Interviewer: How does a nanobody grip a site made largely of strands, where greasy side chains alternate with polar backbone and acidic groups? The target is the chemotaxis protein CheW from Micrococcales, possibly just one domain.

Target sequence: MSASTYVTFSLGEHLVGLPVERVQEVLGALPMTPVPRADRRVAGLLNLRGQVVTGLDLRARFALPPAQEDESAGTVVVRTPGGPVALVVDRIGDVIQVDGMQPPPATLTGPIRDLVRGAYVLADSLLLDVRLDAVLALDR

Starting nanobody, numbered sequentially rather than by an antibody scheme: EVQLQASGGGLVQAGGSLRLSCAASRSISSMFLMGWYRQAPGKQRELVASISGSGYLIYPDSVKGRFAISRDNAENTVYLQMNSLKPEDTAVYYCNTIDSKREDFWGQGTQVTVSS

Structure prediction before any mutation:
């Protein structure tokens, strides 16, 4: 099993992440234009260098309480076959190498459990590996 | 393949400043991330500062407000300005990049020693 490099970010009390190969870029907080009558988990639309990109509120997607005021909000832009999608997260953390993925912890409950593939054990925490394709499929 | 050469370390008194430089063998304008990590004896390597290709800055709380990462794309160089240094900042400092293909490269370390 080879090591994988992950971009990490926080969502409430969780540390979650994606392989760097799935990430187009990381950004700070971005203004988004609300989309009337869109799914409640859609944060809005943003203009990324002339391209319209959908923003997904990951707290809402994971059925977590709305974000408290933090010193900064982060944006993780992911590549998809249909074009980039912006994931709104609490804070972007580190880029780390991990290996030895384990099953999701048994204590992980609620909608987030269905959106996590597994976890990596870190020194002080668990890094949850997000099922990106499931996160993006809002029909669930 | 990216070669990274870190320099600028040394011995400094607490409260002092140092500026580290990391020269890259290829253009840094296309890099996904560049950053500085440090490792003290007996401890794991930890993030000190990162800058994304878009200019987004990442600092852990332990250095926020004291350290500043910046880059000069024309010189293919990333800098770490370290102010208000504390003995706890003593470590070997490494620069790192993740390139456009998401391959990970590390430079040689440069020793920073902060005396009380």
């Amino acid at each position: 099993m080879s090591a994988s490099t992950y971009v990490t970010f926080s969502l409430g009390e969780h540390l979650v992440g994606l392989p760097v190969e799935r990430v187009q870029e990381v950004l700070g907080a971005l203004p988004m234009t609300p989309v009337p009558r869109a799914d409640r988990r859609v944060a809005g639309l943003l203009n990324l260098r002339g391209q319209v990109v959908t923003g997904l509120d990951l707290r809402a997607r994971f059925a977590l309480p709305p974000a408290q005021e933090d010193e900064s909000a982060g944006t993780v832009v992911v590549r998809t076959p249909g074009g980039p999608v912006a994931l709104v997260v609490d804070r972007i953390g580190d880029v780390i190498q991990v290996d030895g993925m384990q099953p999701p912890p048994a204590t992980l409950t609620g909608p987030i459990r269905d959106l996590v593939r597994g976890a990596y054990v870190l020194a002080d925490s668990l890094l949850l590996d997000v099922r990106l394709d499931a996160v993006l499929a809002l029909d669930r | 393949e990216v070669q990274l050469q870190a320099s600028g370390g040394g011995l400094v008194q607490a409260g002092g400043s140092l500026r580290l430089s990391c020269a890259a063998s290829r253009s840094i304008s296309s890099m996904f991330l560049m950053g500085w990590y440090r490792q003290a004896p007996g401890k794991q390597r930890e993030l000190v500062a990162s800058i994304s290709g878009s200019g987004y800055l990442i600092y852990p709380d332990s250095v926020k407000g004291r350290f500043a990462i910046s880059r000069d794309n024309a010189e293919n160089t990333v800098y770490l300005q370290m102010n208000s240094l504390k003995p706890e900042d003593t470590a070997v400092y490494y620069c790192n990049t993740i390139d456009s293909k998401r391959e990970d490269f590390w430079g040689q370390g440069t020793q920073v020693t902060v005396s009380s």

Designer: It has to cover the hydrocarbon while leaving buried polar groups with partners. Every structure and outcome here is computed, with each effect judged by comparing predicted interfaces rather than by measurement.

Interviewer: The first candidate is p.Ile58Val, in the binder's CDR2 loop. The isoleucine only grazes target Ile92 and Gly93.

Designer: It comes out far behind the starting design in the prediction, with no reliable binding pose. Such slight contacts don't explain the loss.

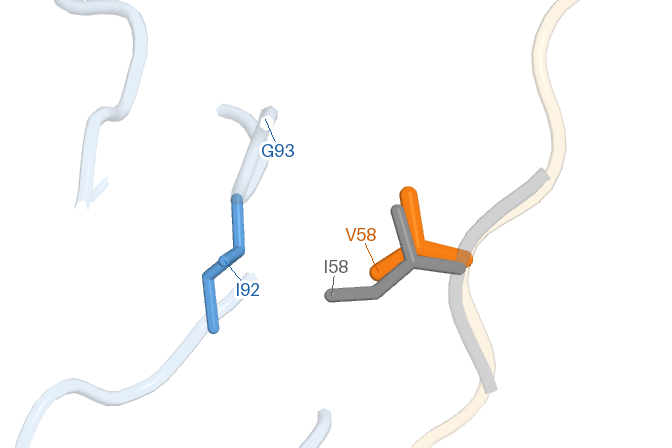
Overlay of p.Ile58Val on the earlier pose near target Ile92 and Gly93, with the old side chain gray, the new orange and target residues blue. The close-ups each come from a single predicted structure, whose polar contacts are dashed; the text counts only contacts that most of the models share.

Interviewer: What about p.Tyr56Met? This CDR2 tyrosine lies against target Val26, Leu27, Gly28 and Ile92.

Designer: The prediction puts it far behind, and the model cannot place it confidently. Flexible methionine may be a poor substitute for a broad, rigid ring.

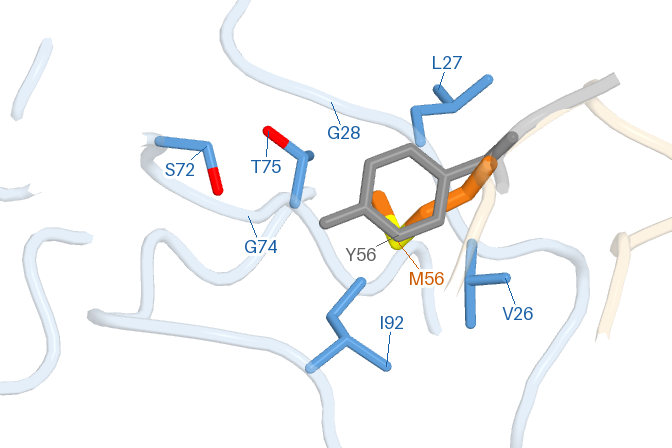
Overlay of p.Tyr56Met on the earlier pose near target Val26, Leu27, Gly28 and Ile92.

Interviewer: In CDR1, Phe32 rests on target Val7, Val20 and Val23. How does p.Phe32Tyr fare?

Designer: Far behind, without a trustworthy pose. The added hydroxyl plausibly finds neither room nor a partner among those valines.

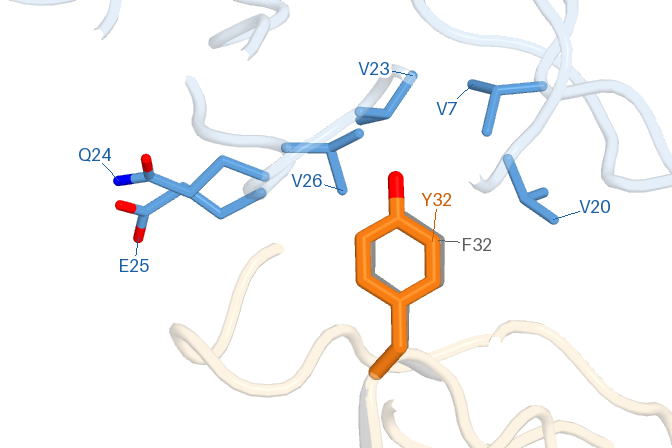
Overlay of p.Phe32Tyr on the earlier pose near target Val7, Val20 and Val23.

Interviewer: And p.Asp104Ser, in CDR3, where the aspartate hydrogen-bonds to target Gln97?

Designer: That comes out far ahead in the prediction and becomes the running best. Serine makes no lasting target contact, and the binder's framework Tyr37 loses a hydrogen bond to the target's Val95 backbone, so contacts don't explain the gain. Shedding negative charge might help at a site containing acidic residues.

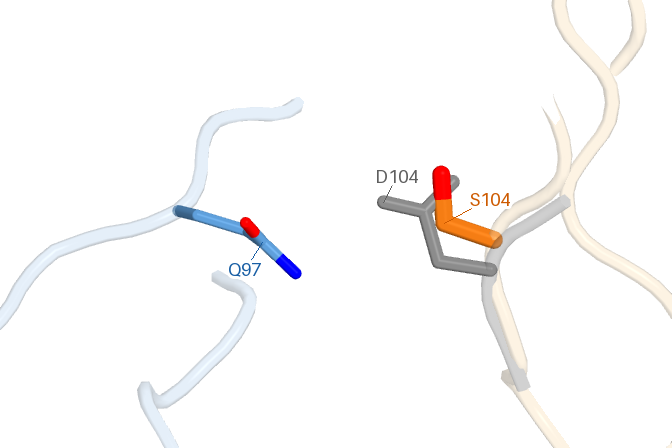
The p.Asp104Ser mutation beside target Gln97.

Interviewer: With Ser104 carried forward, what does p.Phe32Val do to the ring's contact with the three target valines?

Designer: The candidate falls far behind the running best, and its placement is uncertain. Valine is probably too short to fill the space.

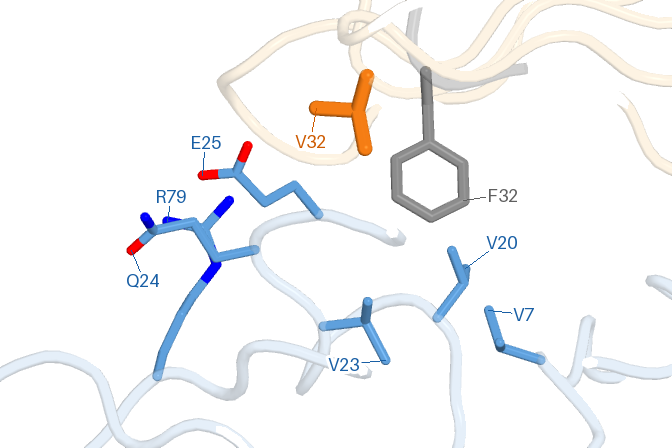
The p.Phe32Val mutation near target Val7, Val20 and Val23.

Interviewer: Take p.Arg102Ile. This CDR3 arginine hydrogen-bonds to the backbone of target Val20 and Val23 and leans on Val20 and Glu21, but sits near the target's like-charged Arg79.

Designer: It ends up far behind, with no dependable pose. Isoleucine removes the charge, but its side chain cannot donate hydrogen bonds, which likely matters more.

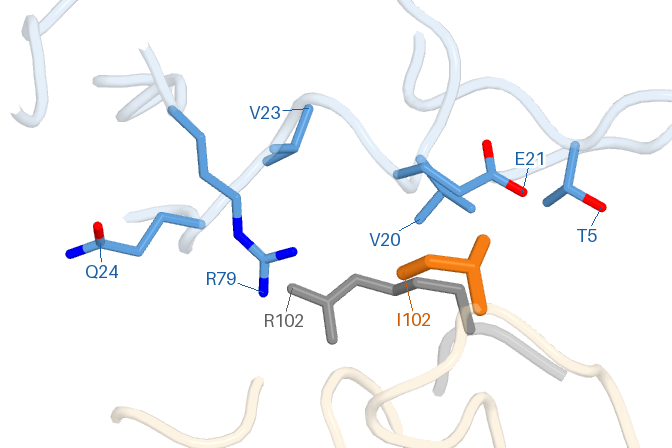
Overlay of p.Arg102Ile on the earlier pose near target Val20, Glu21, Val23 and Arg79.

Interviewer: What about p.Ile58Val with Ser104 present? The isoleucine still just brushes target Ile92 and Gly93.

Designer: This time it comes out ahead and joins the running best. Val58 settles against Gly93, and binder Tyr56 gains a hydrogen bond to the Ile92 backbone. A shorter side chain may let the loop sit closer. Since the same mutation fared badly alongside Asp104, its predicted effect depends on the background, for reasons the contacts don't reveal.

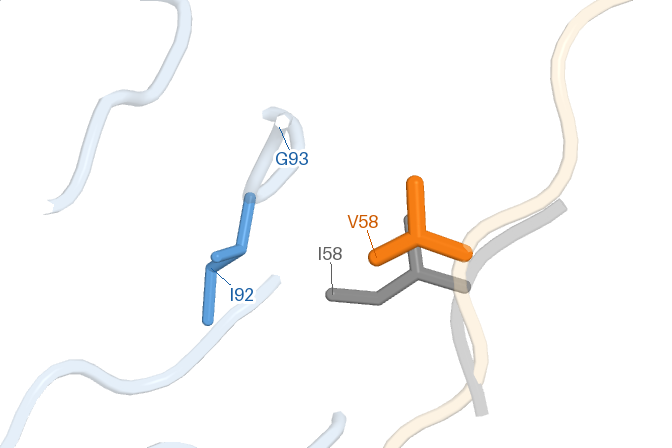
The p.Ile58Val mutation near target Ile92 and Gly93.

Interviewer: Next is p.Phe32Leu, putting a branched hydrocarbon where the ring meets target Val7, Val20 and Val23.

Designer: The prediction leaves it far behind, with no convincing pose. Hydrophobicity alone seems insufficient, so the ring's size and flatness probably count.

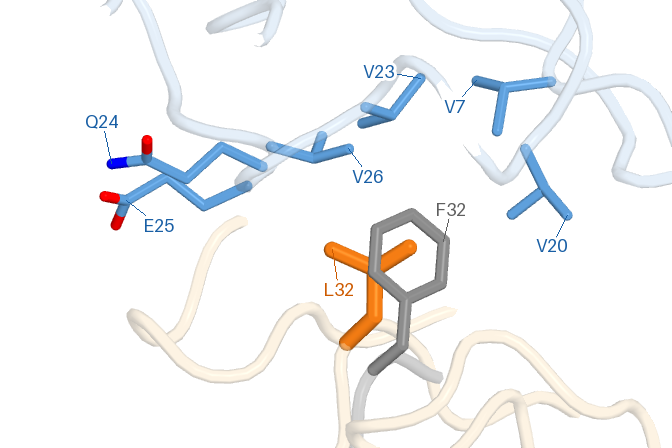
The p.Phe32Leu mutation near target Val7, Val20 and Val23.

Interviewer: And p.Tyr56Lys? The tyrosine now has its backbone hydrogen bond as well as its packing on target Val26, Leu27, Gly28 and Ile92.

Designer: Lysine trails by a wide margin and yields no settled pose. It presumably covers less surface while bringing charge to a nonpolar patch.

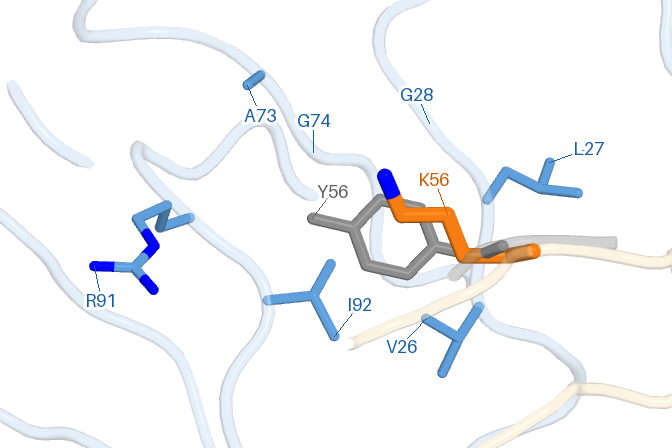
The p.Tyr56Lys mutation near target Val26, Leu27, Gly28 and Ile92.

Interviewer: Ser54, in CDR2, hydrogen-bonds to target Glu25 and touches Leu27. What happens with p.Ser54Ile?

Designer: It lands far behind, and the model finds no secure placement. Isoleucine lacks the hydroxyl and may also crowd the loop. One substitution can't separate those explanations.

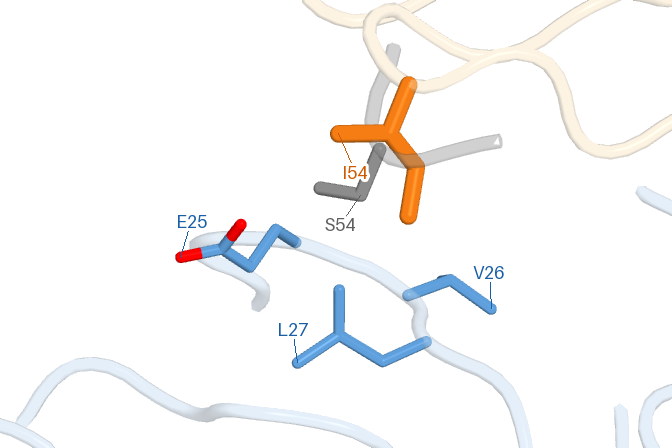
The p.Ser54Ile mutation near target Glu25, Val26 and Leu27.

Interviewer: Consider p.Arg102Lys. Here the arginine bonds to the backbone of target Val20, Val23 and Gln24, and lies against Val20 and Glu21.

Designer: It comes out about level, so the running best keeps arginine. Lysine retains the Val20 packing and Val23 hydrogen bond, still near Arg79. Elsewhere, binder Ser54 switches from Glu25 to the Val26 backbone, and Tyr56 loses contact with Val26. A long, positive hydrogen-bond donor apparently suffices at 102.

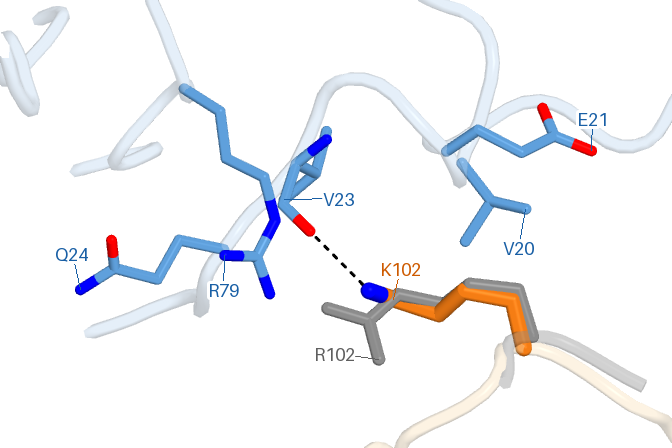
The p.Arg102Lys mutation near target Val20, Val23 and Arg79.

Interviewer: How about p.Tyr59Val, at a CDR2 position that scarcely reaches target Arg91?

Designer: The prediction is essentially unchanged, and tyrosine stays. Valine makes no persistent target contact, which suggests this position is peripheral.

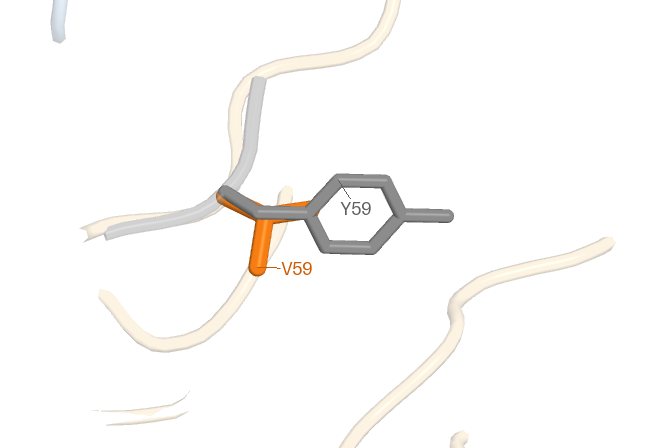
The p.Tyr59Val mutation, with no target residue close enough to draw.

Interviewer: Then p.Phe32Arg replaces the ring on target Val7, Val20 and Val23 with a charged chain.

Designer: It comes out far behind, lacking a credible pose. Burying charge among valines should be costly, and target Arg79 is nearby too.

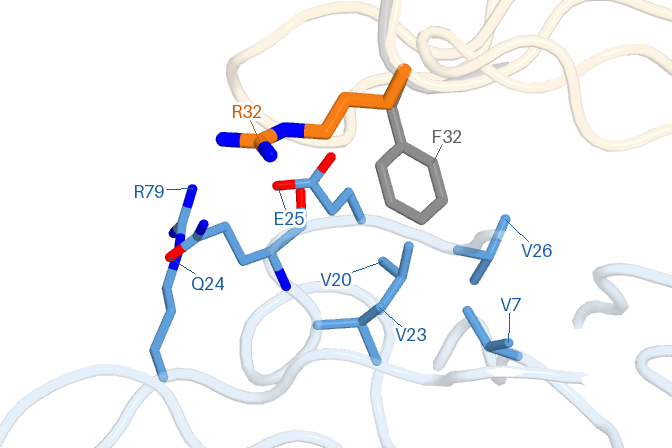
Overlay of p.Phe32Arg on the earlier pose near target Val7, Val20, Val23 and Arg79.

Interviewer: With p.Tyr56Arg, a flat guanidinium replaces the ring that covers target Val26, Leu27, Gly28 and Ile92 and bonds to the Ile92 backbone.

Designer: That drops far behind, with its docking unresolved. As with lysine, a flexible, charged chain seems ill suited to this patch.

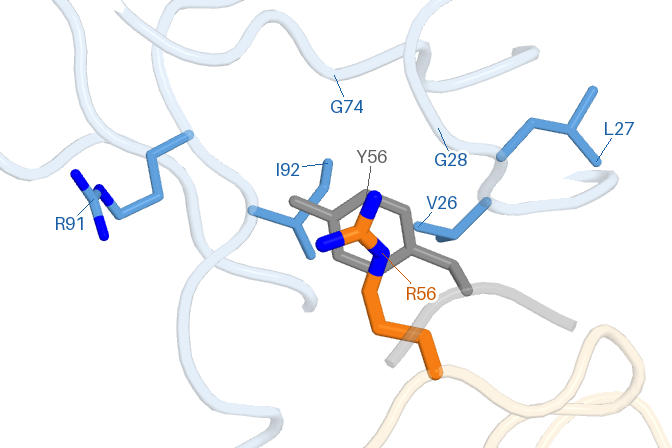
The p.Tyr56Arg mutation near target Val26, Leu27, Gly28 and Ile92.

Interviewer: And p.Tyr56Leu, replacing that same tyrosine and its contacts?

Designer: Behind, though less severely. Leucine still meets target Val26, Leu27 and Ile92, but the Gly28 contact and hydrogen bond go, and binder Val58 leaves Gly93. A compact hydrophobe seems to do part of the ring's job. Methionine fared worse, but in a different background.

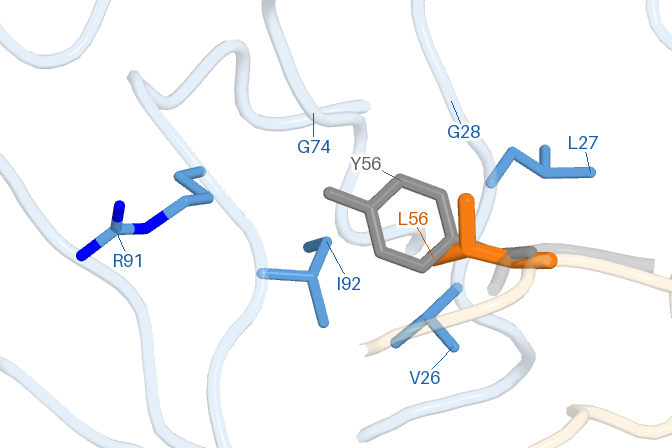
The p.Tyr56Leu mutation near target Val26, Leu27, Gly28 and Ile92.

Interviewer: Ser52, in CDR2, hydrogen-bonds to the backbone of target Val26. What comes of p.Ser52Phe?

Designer: The prediction places it ahead, making it the running best. The ring nestles against target Val26, Ile92 and Val95. Binder Ser54 takes over bonding to the Val26 backbone, giving up Glu25 and Leu27, while Val58 gains contact with Ile92 and Phe32 loses Val20. The likely benefit is more buried hydrocarbon with that backbone still partnered.

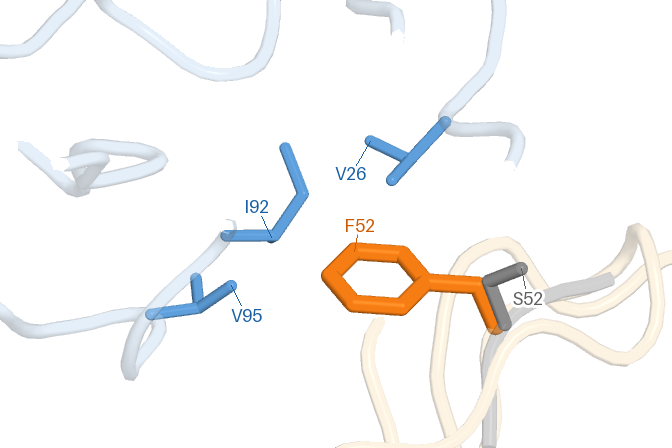
The p.Ser52Phe mutation near target Val26, Ile92 and Val95.

Interviewer: With Phe52 in place, what about p.Arg102Ile? The arginine touches target Val20 and Glu21 and bonds to the backbone of Val20 and Val23.

Designer: It comes out behind, by less than before. Isoleucine touches only Val20. Binder Phe32 regains Val20, but Tyr37 loses the hydrogen bond to Val95 that it had recovered. Both isoleucine candidates, set against lysine, suggest that 102 needs a donor.

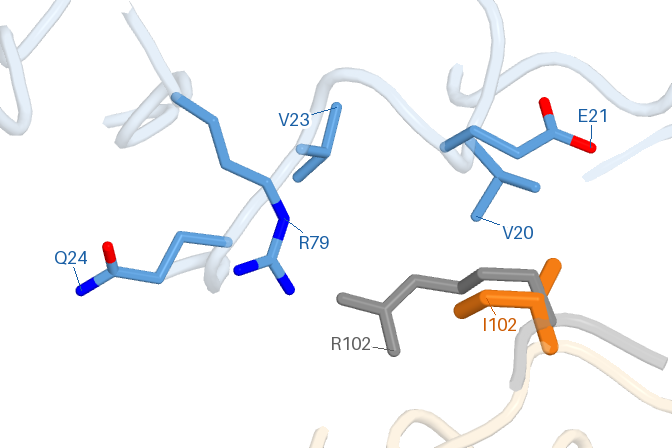
The p.Arg102Ile mutation near target Val20, Glu21, Val23 and Arg79.

Interviewer: Which design is best overall?

Designer: The one carrying p.Ser52Phe, p.Ile58Val and p.Asp104Ser. It comes out far ahead of the start, with a confidently predicted interface.

Final sequence: EVQLQASGGGLVQAGGSLRLSCAASRSISSMFLMGWYRQAPGKQRELVASIFGSGYLVYPDSVKGRFAISRDNAENTVYLQMNSLKPEDTAVYYCNTIDSKRESFWGQGTQVTVSS

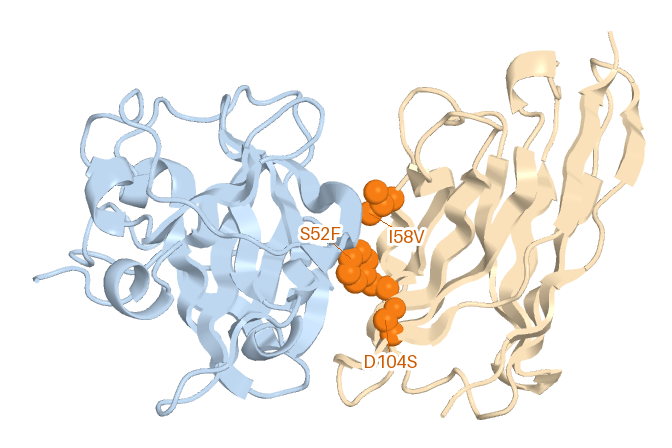
The final complex, target pale blue and binder pale orange, with the side chains that differ from the start as orange spheres.

Interviewer: So what does this target want from a binder?

Designer: The predictions favor aromatic rings over its hydrophobic patches: Phe32 on target Val7 and Val23, Phe52 on Val26, Ile92 and Val95, and Tyr56 across Val26, Leu27, Gly28 and Ile92. They favor partners for its backbone, from a small polar Ser54 and from arginine or lysine at 102. Binder Leu33, Tyr37, Leu47 and Ile98 also contact target Asp94 or Val95, though their importance is untested.

Serine is preferred to aspartate at 104 and, with that serine present, valine to isoleucine at 58. Position 59 appears tolerant. The changes to avoid are positive charge or loss of the ring at 32 and 56, an added hydroxyl at 32, and isoleucine in place of the hydrogen-bonding side chains at 54 and 102.